The target is the phosphocarrier protein HPr from Eubacteriales.

Target sequence: MTVRLQDPEGLHVRNAARIFAAAGDLNAKIRLCLGEKTARADHILELMAMEARAGDFIEIQACGEDAEQAVKTIAQILQK

Starting antibody Fv, numbered sequentially along each chain: VH: QVQLQESGPGLVKPSETLSLTCTVSGYSITSGKKWNWIRQPFGKGLEWMGYIDNGDEQTFNPSLKNRVTISRDTSKNQFSLKLSSVTAADTAVYYCARFVLSTEDHYWGQGTTVTVSS VL: DIQMTQSPSSLSASVGDRVTITCRASQDIFTVLNWYQQKPGKAPKLLIYYDDFLHSGVPSRFSGSGSGTDYTFTISSLQPEDIATYFCQQGSLYTRTFGGGTKLEIK

Predicted structure:
Amino acid sequence: MTVRLQDPEGLHVRNAARIFAAAGDLNAKIRLCLGEKTARADHILELMAMEARAGDFIEIQACGEDAEQAVKTIAQILQK
Amino acid sequence: QVQLQESGPGLVKPSETLSLTCTVSGYSITSGKKWNWIRQPFGKGLEWMGYIDNGDEQTFNPSLKNRVTISRDTSKNQFSLKLSSVTAADTAVYYCARFVLSTEDHYWGQGTTVTVSS
Amino acid sequence: DIQMTQSPSSLSASVGDRVTITCRASQDIFTVLNWYQQKPGKAPKLLIYYDDFLHSGVPSRFSGSGSGTDYTFTISSLQPEDIATYFCQQGSLYTRTFGGGTKLEIK
């Protein structure tokens, strides 16, 4: 699933912390992709290193028992 | 529909071990993550006690960690709480829960009252 | 270990009033904070997650805001059915910590 990052500040510590917390509660392996850059959702430093900006298109990839829930939750955080 | 239900003795003597079981229906406990125990003494706030994770790793409230054990029985789709060396201060309603945000799947049991009394 | 200080411990207000409850964390929790409503004899019900996400089916009169260590829960126009105890809960790390609760009554 690909979504547009709506936060005017882009991907910053607060929305990265929400993504990290969600990944910890969900039984799924979750990755975010911005072009050639990827980040594991359970790695704050990898998320910050993507340097995603407002309006960037981010692909959410998930596999596992909670994969559908994970895509929905991460999408909601990114689109807030 | 997923449901959590606490069961166990409602009365426990001081110095003994409190033992409760949470039965999960409509969802496999191995499919989820972080199965919690929370308690609420009468007239007081909620206290998180700990959770058990995939692979049976446990995390506890530091104030309780020496007295709390959480385990699961995947064949019965249950997870359990043991609290050792109880006193009257351990009298509370005990809840089992799973915290899954952004869905309607934020699951709490009904709670079960445990009284510690001679 | 993260401590949550919730205030006030109790509050009386009239129907239609704006109600505000605060939680302060002992360290930055990066907006990973939930608000629960608990009615007597019942388990807590999630109202708000990640500070300002409204849980499904929760009326829009409920809201959250905050950052860093300071968080505020607001009921914009108090209704009779809002009589309950309200709790904040942090979940930013491995542990979970609840605030002490706020008992809300109607005058």
């Amino acid at each position: 699933m690909t979504v547009r990052l709506q936060d005017p500040e882009g991907l910053h510590v607060r929305n990265a912390a929400r993504i990290f917390a969600a990944a910890g509660d969900l039984n799924a392996k979750i990755r975010l992709c911005l072009g050639e850059k990827t980040a594991r959702a359970d790695h704050i430093l990898e998320l910050m290193a993507m340097e995603a900006r407002a309006g960037d298109f981010i692909e959410i990839q998930a596999c596992g028992e909670d994969a559908e829930q994970a895509v929905k939750t991460i999408a909601q955080i990114l689109q807030k | 529909q997923v449901q959590l239900q606490e069961s166990g003795p409602g009365l426990v003597k001081p110095s003994e071990t409190l033992s409760l079981t949470c039965t999960v229906s409509g969802y496999s406990i191995t499919s989820g993550k972080k199965w919690n125990w929370i308690r609420q003494p009468f007239g007081k706030g909620l206290e998180w006690m700990g959770y058990i994770d995939n692979g049976d790793e446990q995390t506890f409230n530091p104030s309780l960690k020496n007295r709390v054990t959480i385990s699961r029985d995947t064949s019965k789709n249950q997870f359990s709480l043991k609290l050792s060396s109880v006193t009257a201060a351990d009298t509370a309603v005990y809840y089992c829960a799973r915290f899954v945000l952004s869905t309607e799947d934020h699951y709490w049991g009904q709670g079960t009252t445990v009284t510690v009394s001679s | 270990d993260i401590q949550m200080t919730q205030s006030p411990s109790s509050l009386s207000a009239s129907v239609g009033d704006r109600v505000t409850i605060t939680c302060r964390a002992s360290q930055d929790i990066f907006t990973v904070l939930n608000w629960y409503q608990q009615k007597p004899g019942k388990a807590p019900k999630l109202l708000i997650y990640y500070d300002d996400f409204l849980h499904s089916g929760v009326p829009s009169r409920f809201s959250g805001s905050g950052s860093g260590t300071d968080y505020t829960f607001t009921i914009s126009s108090l209704q009779p059915e809002d009589i309950a105890t309200y709790f904040c809960q942090q979940g930013s790390l491995y542990t979970r910590t609840f605030g002490g609760g706020t008992k809300l009554e109607i005058k």

Every structure here is computed, and every verdict on binding is a prediction from a modelled interface, not a measurement.

## Two heavy-chain loops

The first candidate is VH S31->H + VH S102->Q + VH T103->P (residues without a chain label are the target's). In CDR-H1, VH S31 meets N27 and E65; in CDR-H3, VH S102 hydrogen-bonds to T73 and VH T103 rests against Q69. What do these swaps do?

The modelled interaction gets stronger, and this becomes the reference, the design to beat. Histidine keeps serine's contacts, glutamine takes over Q69, and proline has no steady partner. Proline may stiffen the loop, but no swap is isolated.

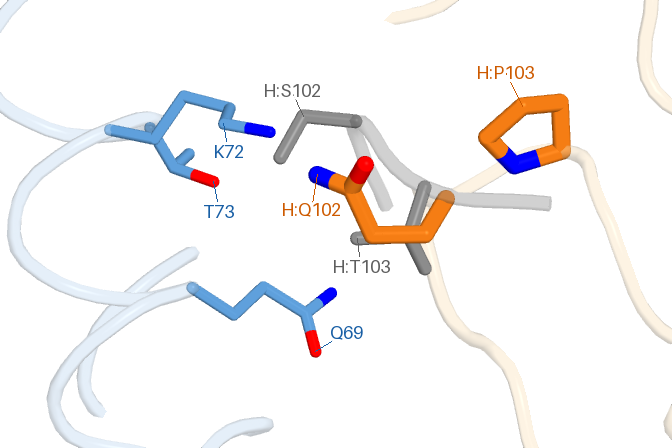
VH S102->Q + VH T103->P near Q69, K72 and T73, with old side chains gray (overlaid on the new pose), new ones orange and target residues blue. In every panel, a dashed line is a polar contact in that particular model; the text follows the consensus of the predictions, so the two can differ.

## Around R18

VL T31 touches R14 and R18, VL V32 lies against A17, R18 and A21, and VL D52 forms salt bridges with R18 and K80. How does VL T31->K + VL V32->A + VL D52->Y fare?

Predicted affinity decreases sharply, and no reliable pose emerges. Adding a positive charge and removing a negative one probably suits this basic patch poorly.

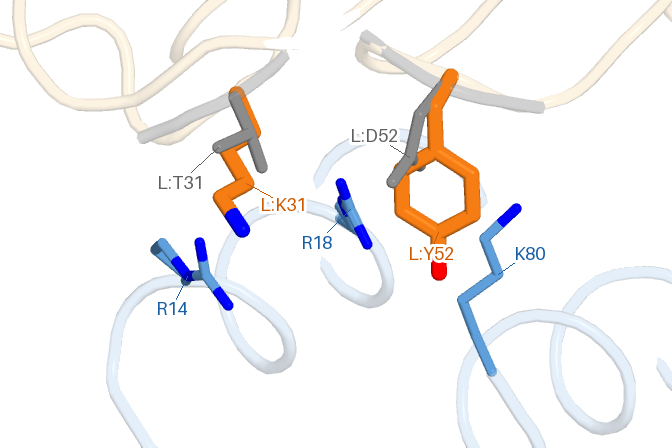
VL D52->Y + VL T31->K, laid onto the reference pose beside R14, R18 and K80.

## Over the alanines

Consider VH F99->W + VL V32->I + VL Y50->R. VH F99 grazes D25, VL V32 covers A17, R18 and A21, and VL Y50 contacts R18, A21, A22 and I77. Is there room for these replacements?

The combination is predicted to destabilize the complex greatly, leaving its pose uncertain. Arginine beside R18 is a plausible culprit, as is crowding from the other swaps.

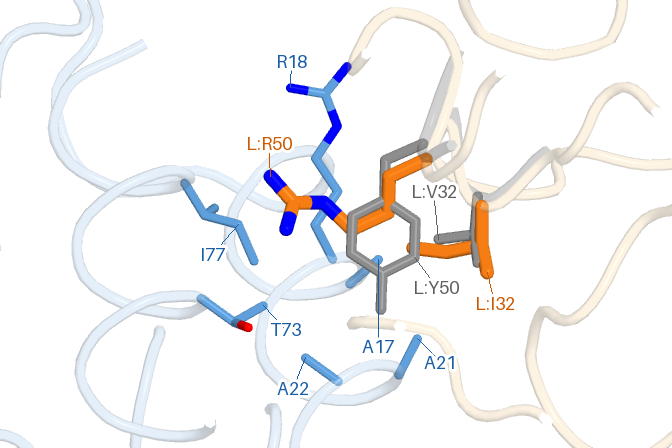
VL Y50->R + VL V32->I, laid onto the reference pose near A17, R18, A21, A22, T73 and I77.

## An acid beside two arginines

VL T31 packs against R14 and hydrogen-bonds to R18, VH T30 brushes N27, and VL T95 has no steady contact. What follows from VH T30->S + VL T31->D + VL T95->P?

The candidate is far inferior by the score. Aspartate bridges both arginines, but VH K33 and VH K34 lose packing on G24, and VH R98 loses its bond to the D25 backbone. Those losses may outweigh the new ion pairs.

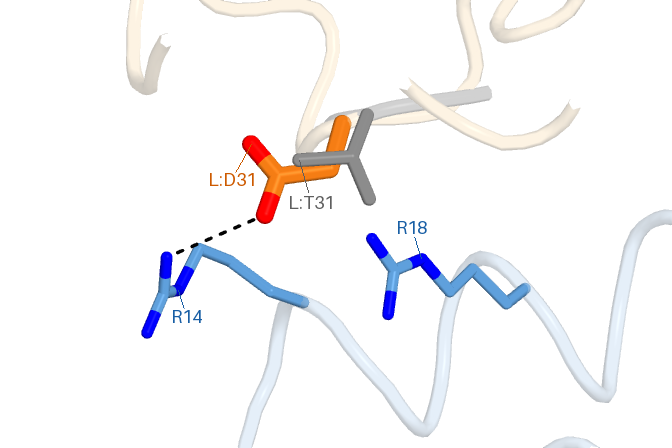
VL T31->D with R14 and R18.

## Small polar replacements

VH N54 and VL S92 only skim N27 and F20, respectively, while VL D52 pairs with R18 and K80. Where does VH N54->G + VL D52->S + VL S92->N lead?

The modelled interaction gets much weaker. Glycine and asparagine find no lasting partners, and serine hardly reaches R18. It may be too short to link R18 and K80.

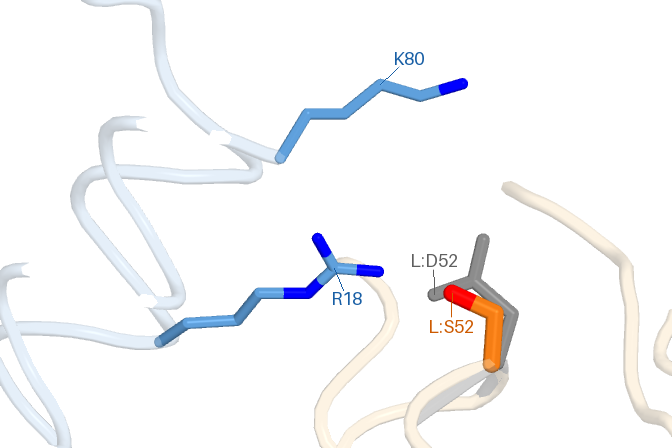
VL D52->S with R18 and K80.

## Moving an aromatic ring

VH F99->G + VL D52->W removes a ring at the edge of D25 and puts one where aspartate meets R18 and K80. Does the exchange pay?

Predicted affinity decreases steeply, with no dependable pose. Tryptophan may be too bulky for this polar site, and glycine may loosen CDR-H3.

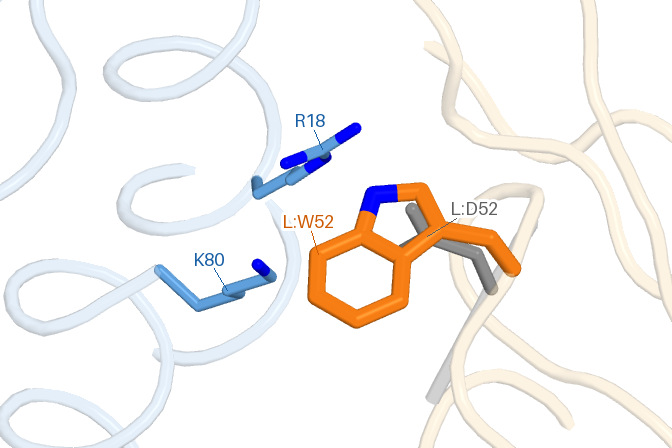
VL D52->W with R18 and K80.

## Two light-chain rings

VL F30 covers V13 and A17, and the framework residue VL Y49 hydrogen-bonds to Q76. What happens with VL F30->D + VL Y49->L?

This pair is predicted to destabilize the complex severely. Aspartate keeps only A17, leucine loses Q76, and VL Y50 slips off A21 and A22. A charge is probably poor cover for the nonpolar V13.

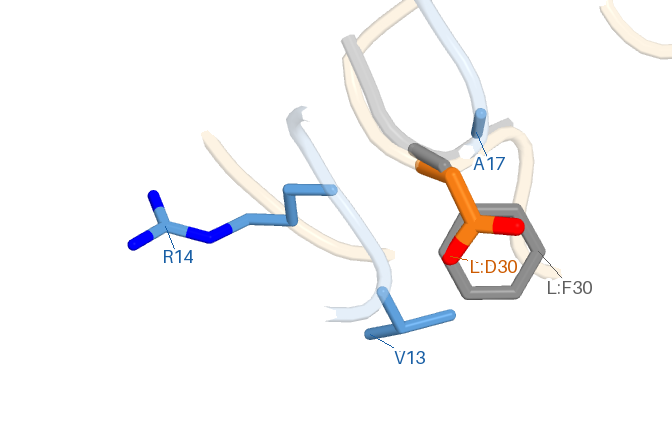
VL F30->D near V13, R14 and A17.

## Returning to the heavy loops

VH H31 packs against E65 and binds N27 through a backbone hydrogen bond, while VH Q102 leans on Q69. What about the smaller residues of VH H31->N + VH Q102->G?

Predicted affinity increases, and both swaps enter the reference. Asparagine keeps the N27 bond. VH G102 and VH L101 form backbone hydrogen bonds with D25, and VH V100 packs against it, although VH R98 loses its bridge to D66. Glycine's flexibility may let CDR-H3 settle closer.

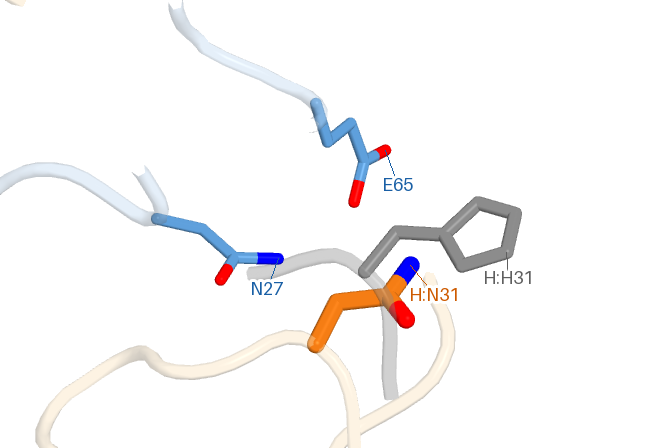
VH H31->N with N27 and E65.

## A ring from each chain

In this reference VH Y27 has no steady partner, while VL F30 still covers V13 and A17. Can the design take VH Y27->G + VL F30->Q?

The modelled interaction gets far weaker. Glutamine touches the same residues, but VH G102 loses its D25 bond. A polar amide may cover the patch less well, or CDR-H1 may need its tyrosine for support.

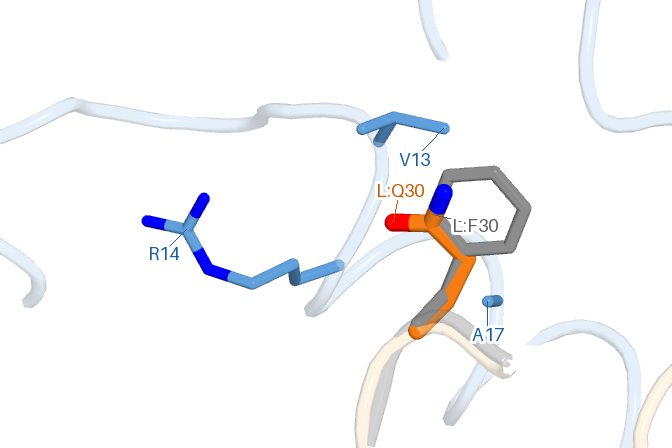
VL F30->Q near V13, R14 and A17.

## Adjusting the charges

Take VH K34->R + VH E104->D + VL T31->D. VH K34 bonds to the G24 backbone, VH E104 touches L26 and Q69 near the like-charged D66, and VL T31 meets R14 and R18. Which way does this go?

By the score, it is greatly inferior. All three replacements form salt bridges, with D25, K72 and the arginines respectively. However, VH V100 and VH L101 let go of D25, suggesting a cost in CDR-H3 fit.

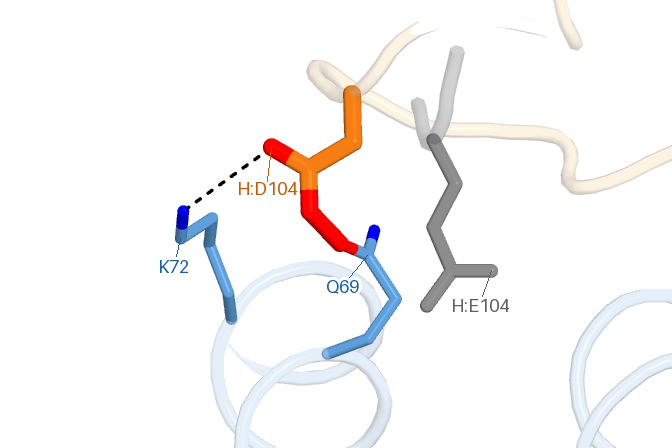
VH E104->D near Q69 and K72, with the old binder laid onto the new pose.

## A proline and an aspartate

VH P103 now rests on T73, and VL D52 still bridges R18 and K80. What comes of VH P103->I + VL D52->N?

Predicted affinity decreases. Asparagine gives up the salt bridges but hydrogen-bonds to both residues. Isoleucine makes no steady contact, and VH L101 leaves A21 and D25, so proline may have been shaping the loop.

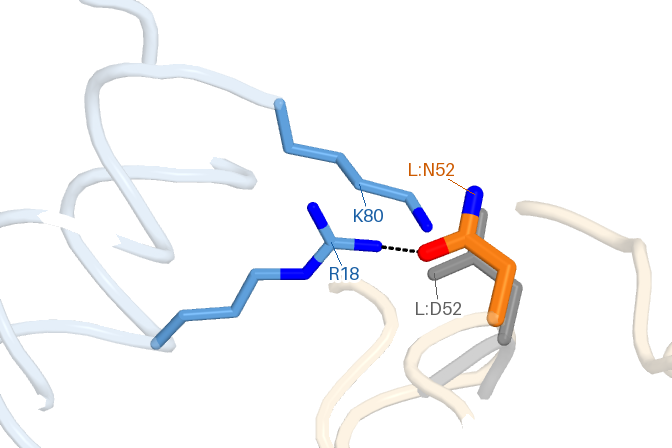
VL D52->N with R18 and K80.

## Both third loops

VH P103->D + VL S92->L replaces the proline on T73 and a serine that skims F20. Does the interface benefit?

The modelled interaction gets weaker. Aspartate only brushes Q76, and leucine only brushes A17 and F20. VH V100 and VH L101 again release D25, consistent with a structural role for proline.

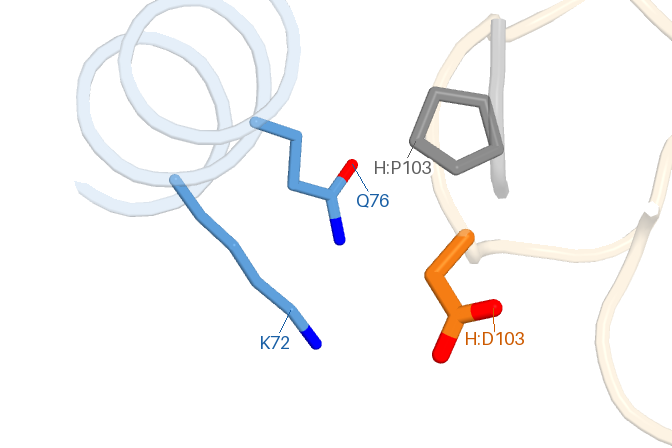
VH P103->D near K72 and Q76, with the old binder laid onto the new pose.

## A tyrosine in CDR-H3

VH L101 contacts A21 and D25, VL T31 meets R14 and R18, and VL T95 has no steady partner. How does VH L101->Y + VL T31->D + VL T95->P compare?

It is predicted to destabilize the complex. Tyrosine makes a backbone bond with T73, and aspartate bridges both arginines, but VH V100 and VH G102 lose D25. Every candidate with VL T31->D has fallen short, perhaps because desolvating the acid is costly, though it never appears alone.

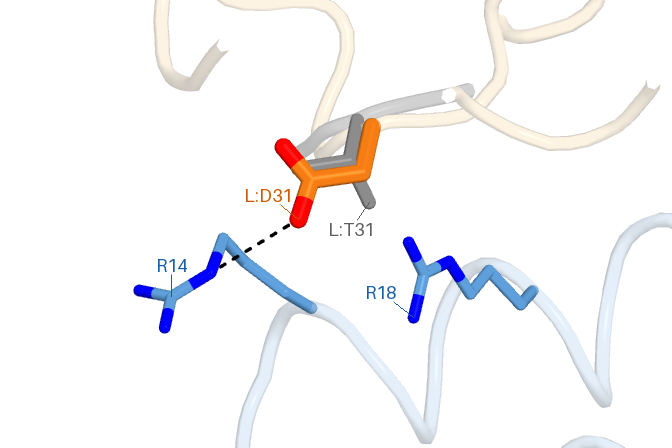
VL T31->D beside R14 and R18.

## Around G24 and D25

VH K34 bonds to the G24 backbone, VH F99 has no steady contact, and VH L101 touches A21 and D25. What do you expect from VH K34->R + VH F99->L + VH L101->Y?

This candidate is superior by the score and becomes the reference. Arginine keeps the bond, packs on G24 and bridges D25, while leucine and tyrosine touch the target only lightly. VH Y27 and VH R98 both engage D66. Arginine's broad charged group plausibly suits this site, but it and VH L101->Y also appeared in losing candidates, so context matters.

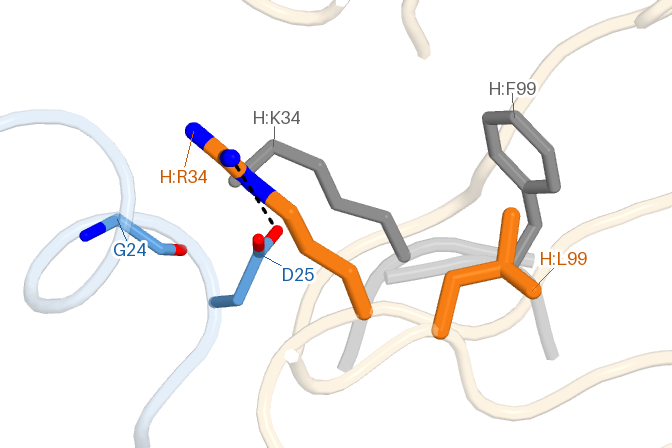
VH K34->R + VH F99->L with G24 and D25.

## A charge and a hydroxyl

VH R98 pairs with D66, VL Y50 hydrogen-bonds to the A22 backbone amid extensive packing, and VL D51 grazes R18. What is the effect of VH R98->Q + VL Y50->F + VL D51->E?

Predicted affinity decreases. Glutamate gains a bridge to R18, but both VH Q98 and VH Y27 are left without D66. Phenylalanine, lacking the hydroxyl, loses the A22 bond and also the A21 packing. The gain apparently cannot cover these losses.

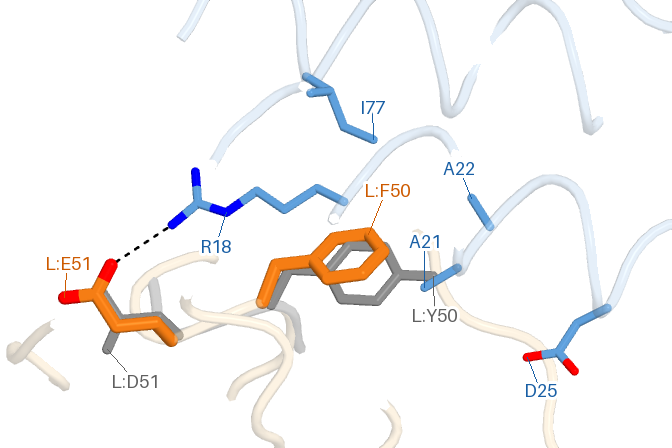
VL Y50->F + VL D51->E near R18, A21, A22, D25 and I77.

## Leucine for phenylalanine

VL F30 covers V13 and A17, VL F53 lies against R18, Q76, I77 and K80, and VH D105 brushes Q69. Does VH D105->E + VL F30->L + VL F53->L shift the balance?

The modelled interaction is essentially unchanged, so the reference stays. The leucines keep all those partners except R18, and glutamate packs against Q69. Nonpolar bulk seems to matter more here than aromaticity.

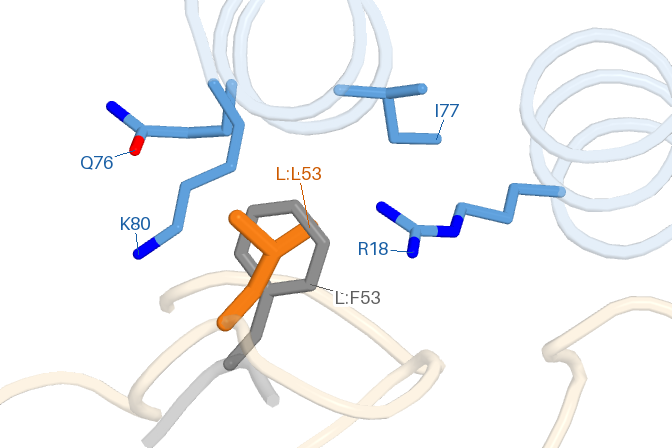
VL F53->L with R18, Q76, I77 and K80.

## Two glycines and a tyrosine

VH G102 and VL G91 lightly touch T73 and A21, respectively, while VL Y50 spans R18, A21, A22 and I77. How does the complex respond to VH G102->N + VL Y50->L + VL G91->E?

The candidate is far inferior by the score, and the pose changes. Leucine now meets A17, glutamate meets F20, and asparagine forms a backbone bond with D25. Losing the tyrosine anchor or crowding the glycine sites could explain the shift.

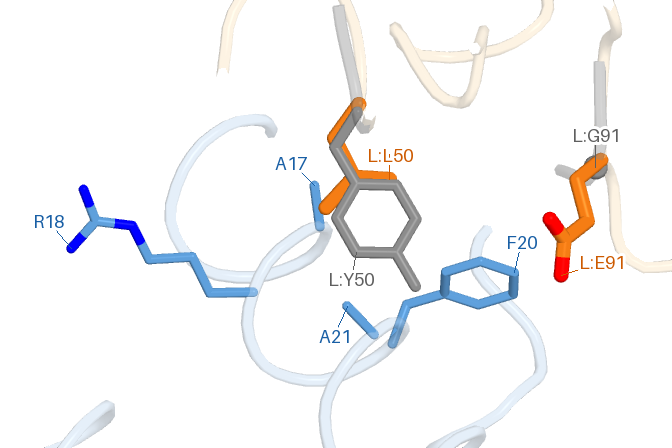
VL Y50->L + VL G91->E near A17, R18, F20 and A21, with the old binder laid onto the new pose.

## An amide in CDR-L2

VL D52 bridges R18 and K80, and VL L93 has no steady contact. What does VL D52->N + VL L93->I do?

Predicted affinity holds about level, and the reference is kept. Asparagine hydrogen-bonds to both residues, while isoleucine stays out of contact. The charge therefore looks dispensable, which points to VH P103->I as the likelier cause of the earlier decline with asparagine.

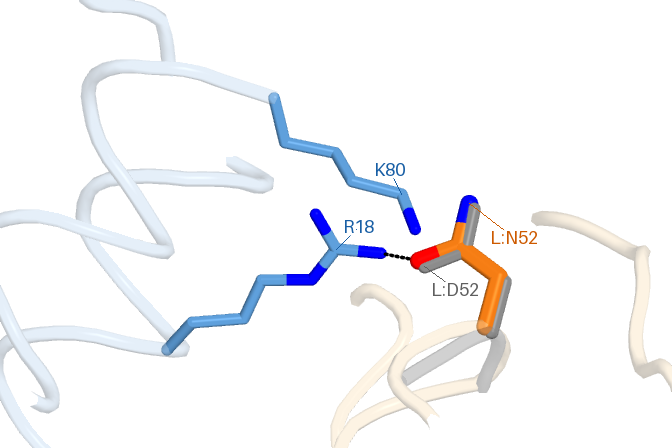
VL D52->N beside R18 and K80.

## What the predictions favor

The best design carries VH S31->N + VH K34->R + VH F99->L + VH L101->Y + VH S102->G + VH T103->P, with VL unchanged. Its pose is confidently modelled, and it is far superior to the start by the score.

Final sequence: VH: QVQLQESGPGLVKPSETLSLTCTVSGYSITNGKRWNWIRQPFGKGLEWMGYIDNGDEQTFNPSLKNRVTISRDTSKNQFSLKLSSVTAADTAVYYCARLVYGPEDHYWGQGTTVTVSS VL: DIQMTQSPSSLSASVGDRVTITCRASQDIFTVLNWYQQKPGKAPKLLIYYDDFLHSGVPSRFSGSGSGTDYTFTISSLQPEDIATYFCQQGSLYTRTFGGGTKLEIK

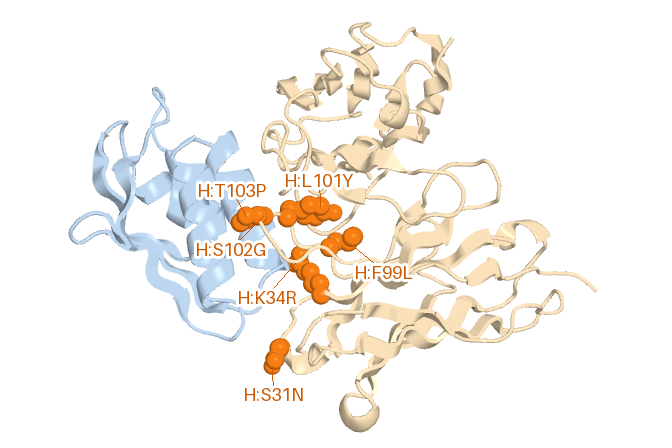
The final complex, with the target pale blue, the binder pale orange and side chains that differ from the start as orange spheres.

On the target's helical face, the predictions favor VL Y50, whose ring and hydroxyl together engage R18, A21, A22 and I77. They favor nonpolar bulk at VL 30, over V13 and A17, and at VL 53, against I77. Between R18 and K80, VL 52 suits a compact hydrogen-bonding residue, either aspartate or asparagine.

Along the acidic side, they favor positive charges: VH R34 and VL R96 at D25, and VH R98 at D66. CDR-H1 supplies backbone hydrogen bonds to N27, and CDR-H3 does best with VH G102 followed by VH P103.

Since swaps always came in groups, the cautions are inferences. Avoid added positive charge near R18, serine or large rings at VL 52, polar residues at VL 30 and charges at VL 31. Be wary, too, of gaining a salt bridge at the expense of existing packing and backbone bonds.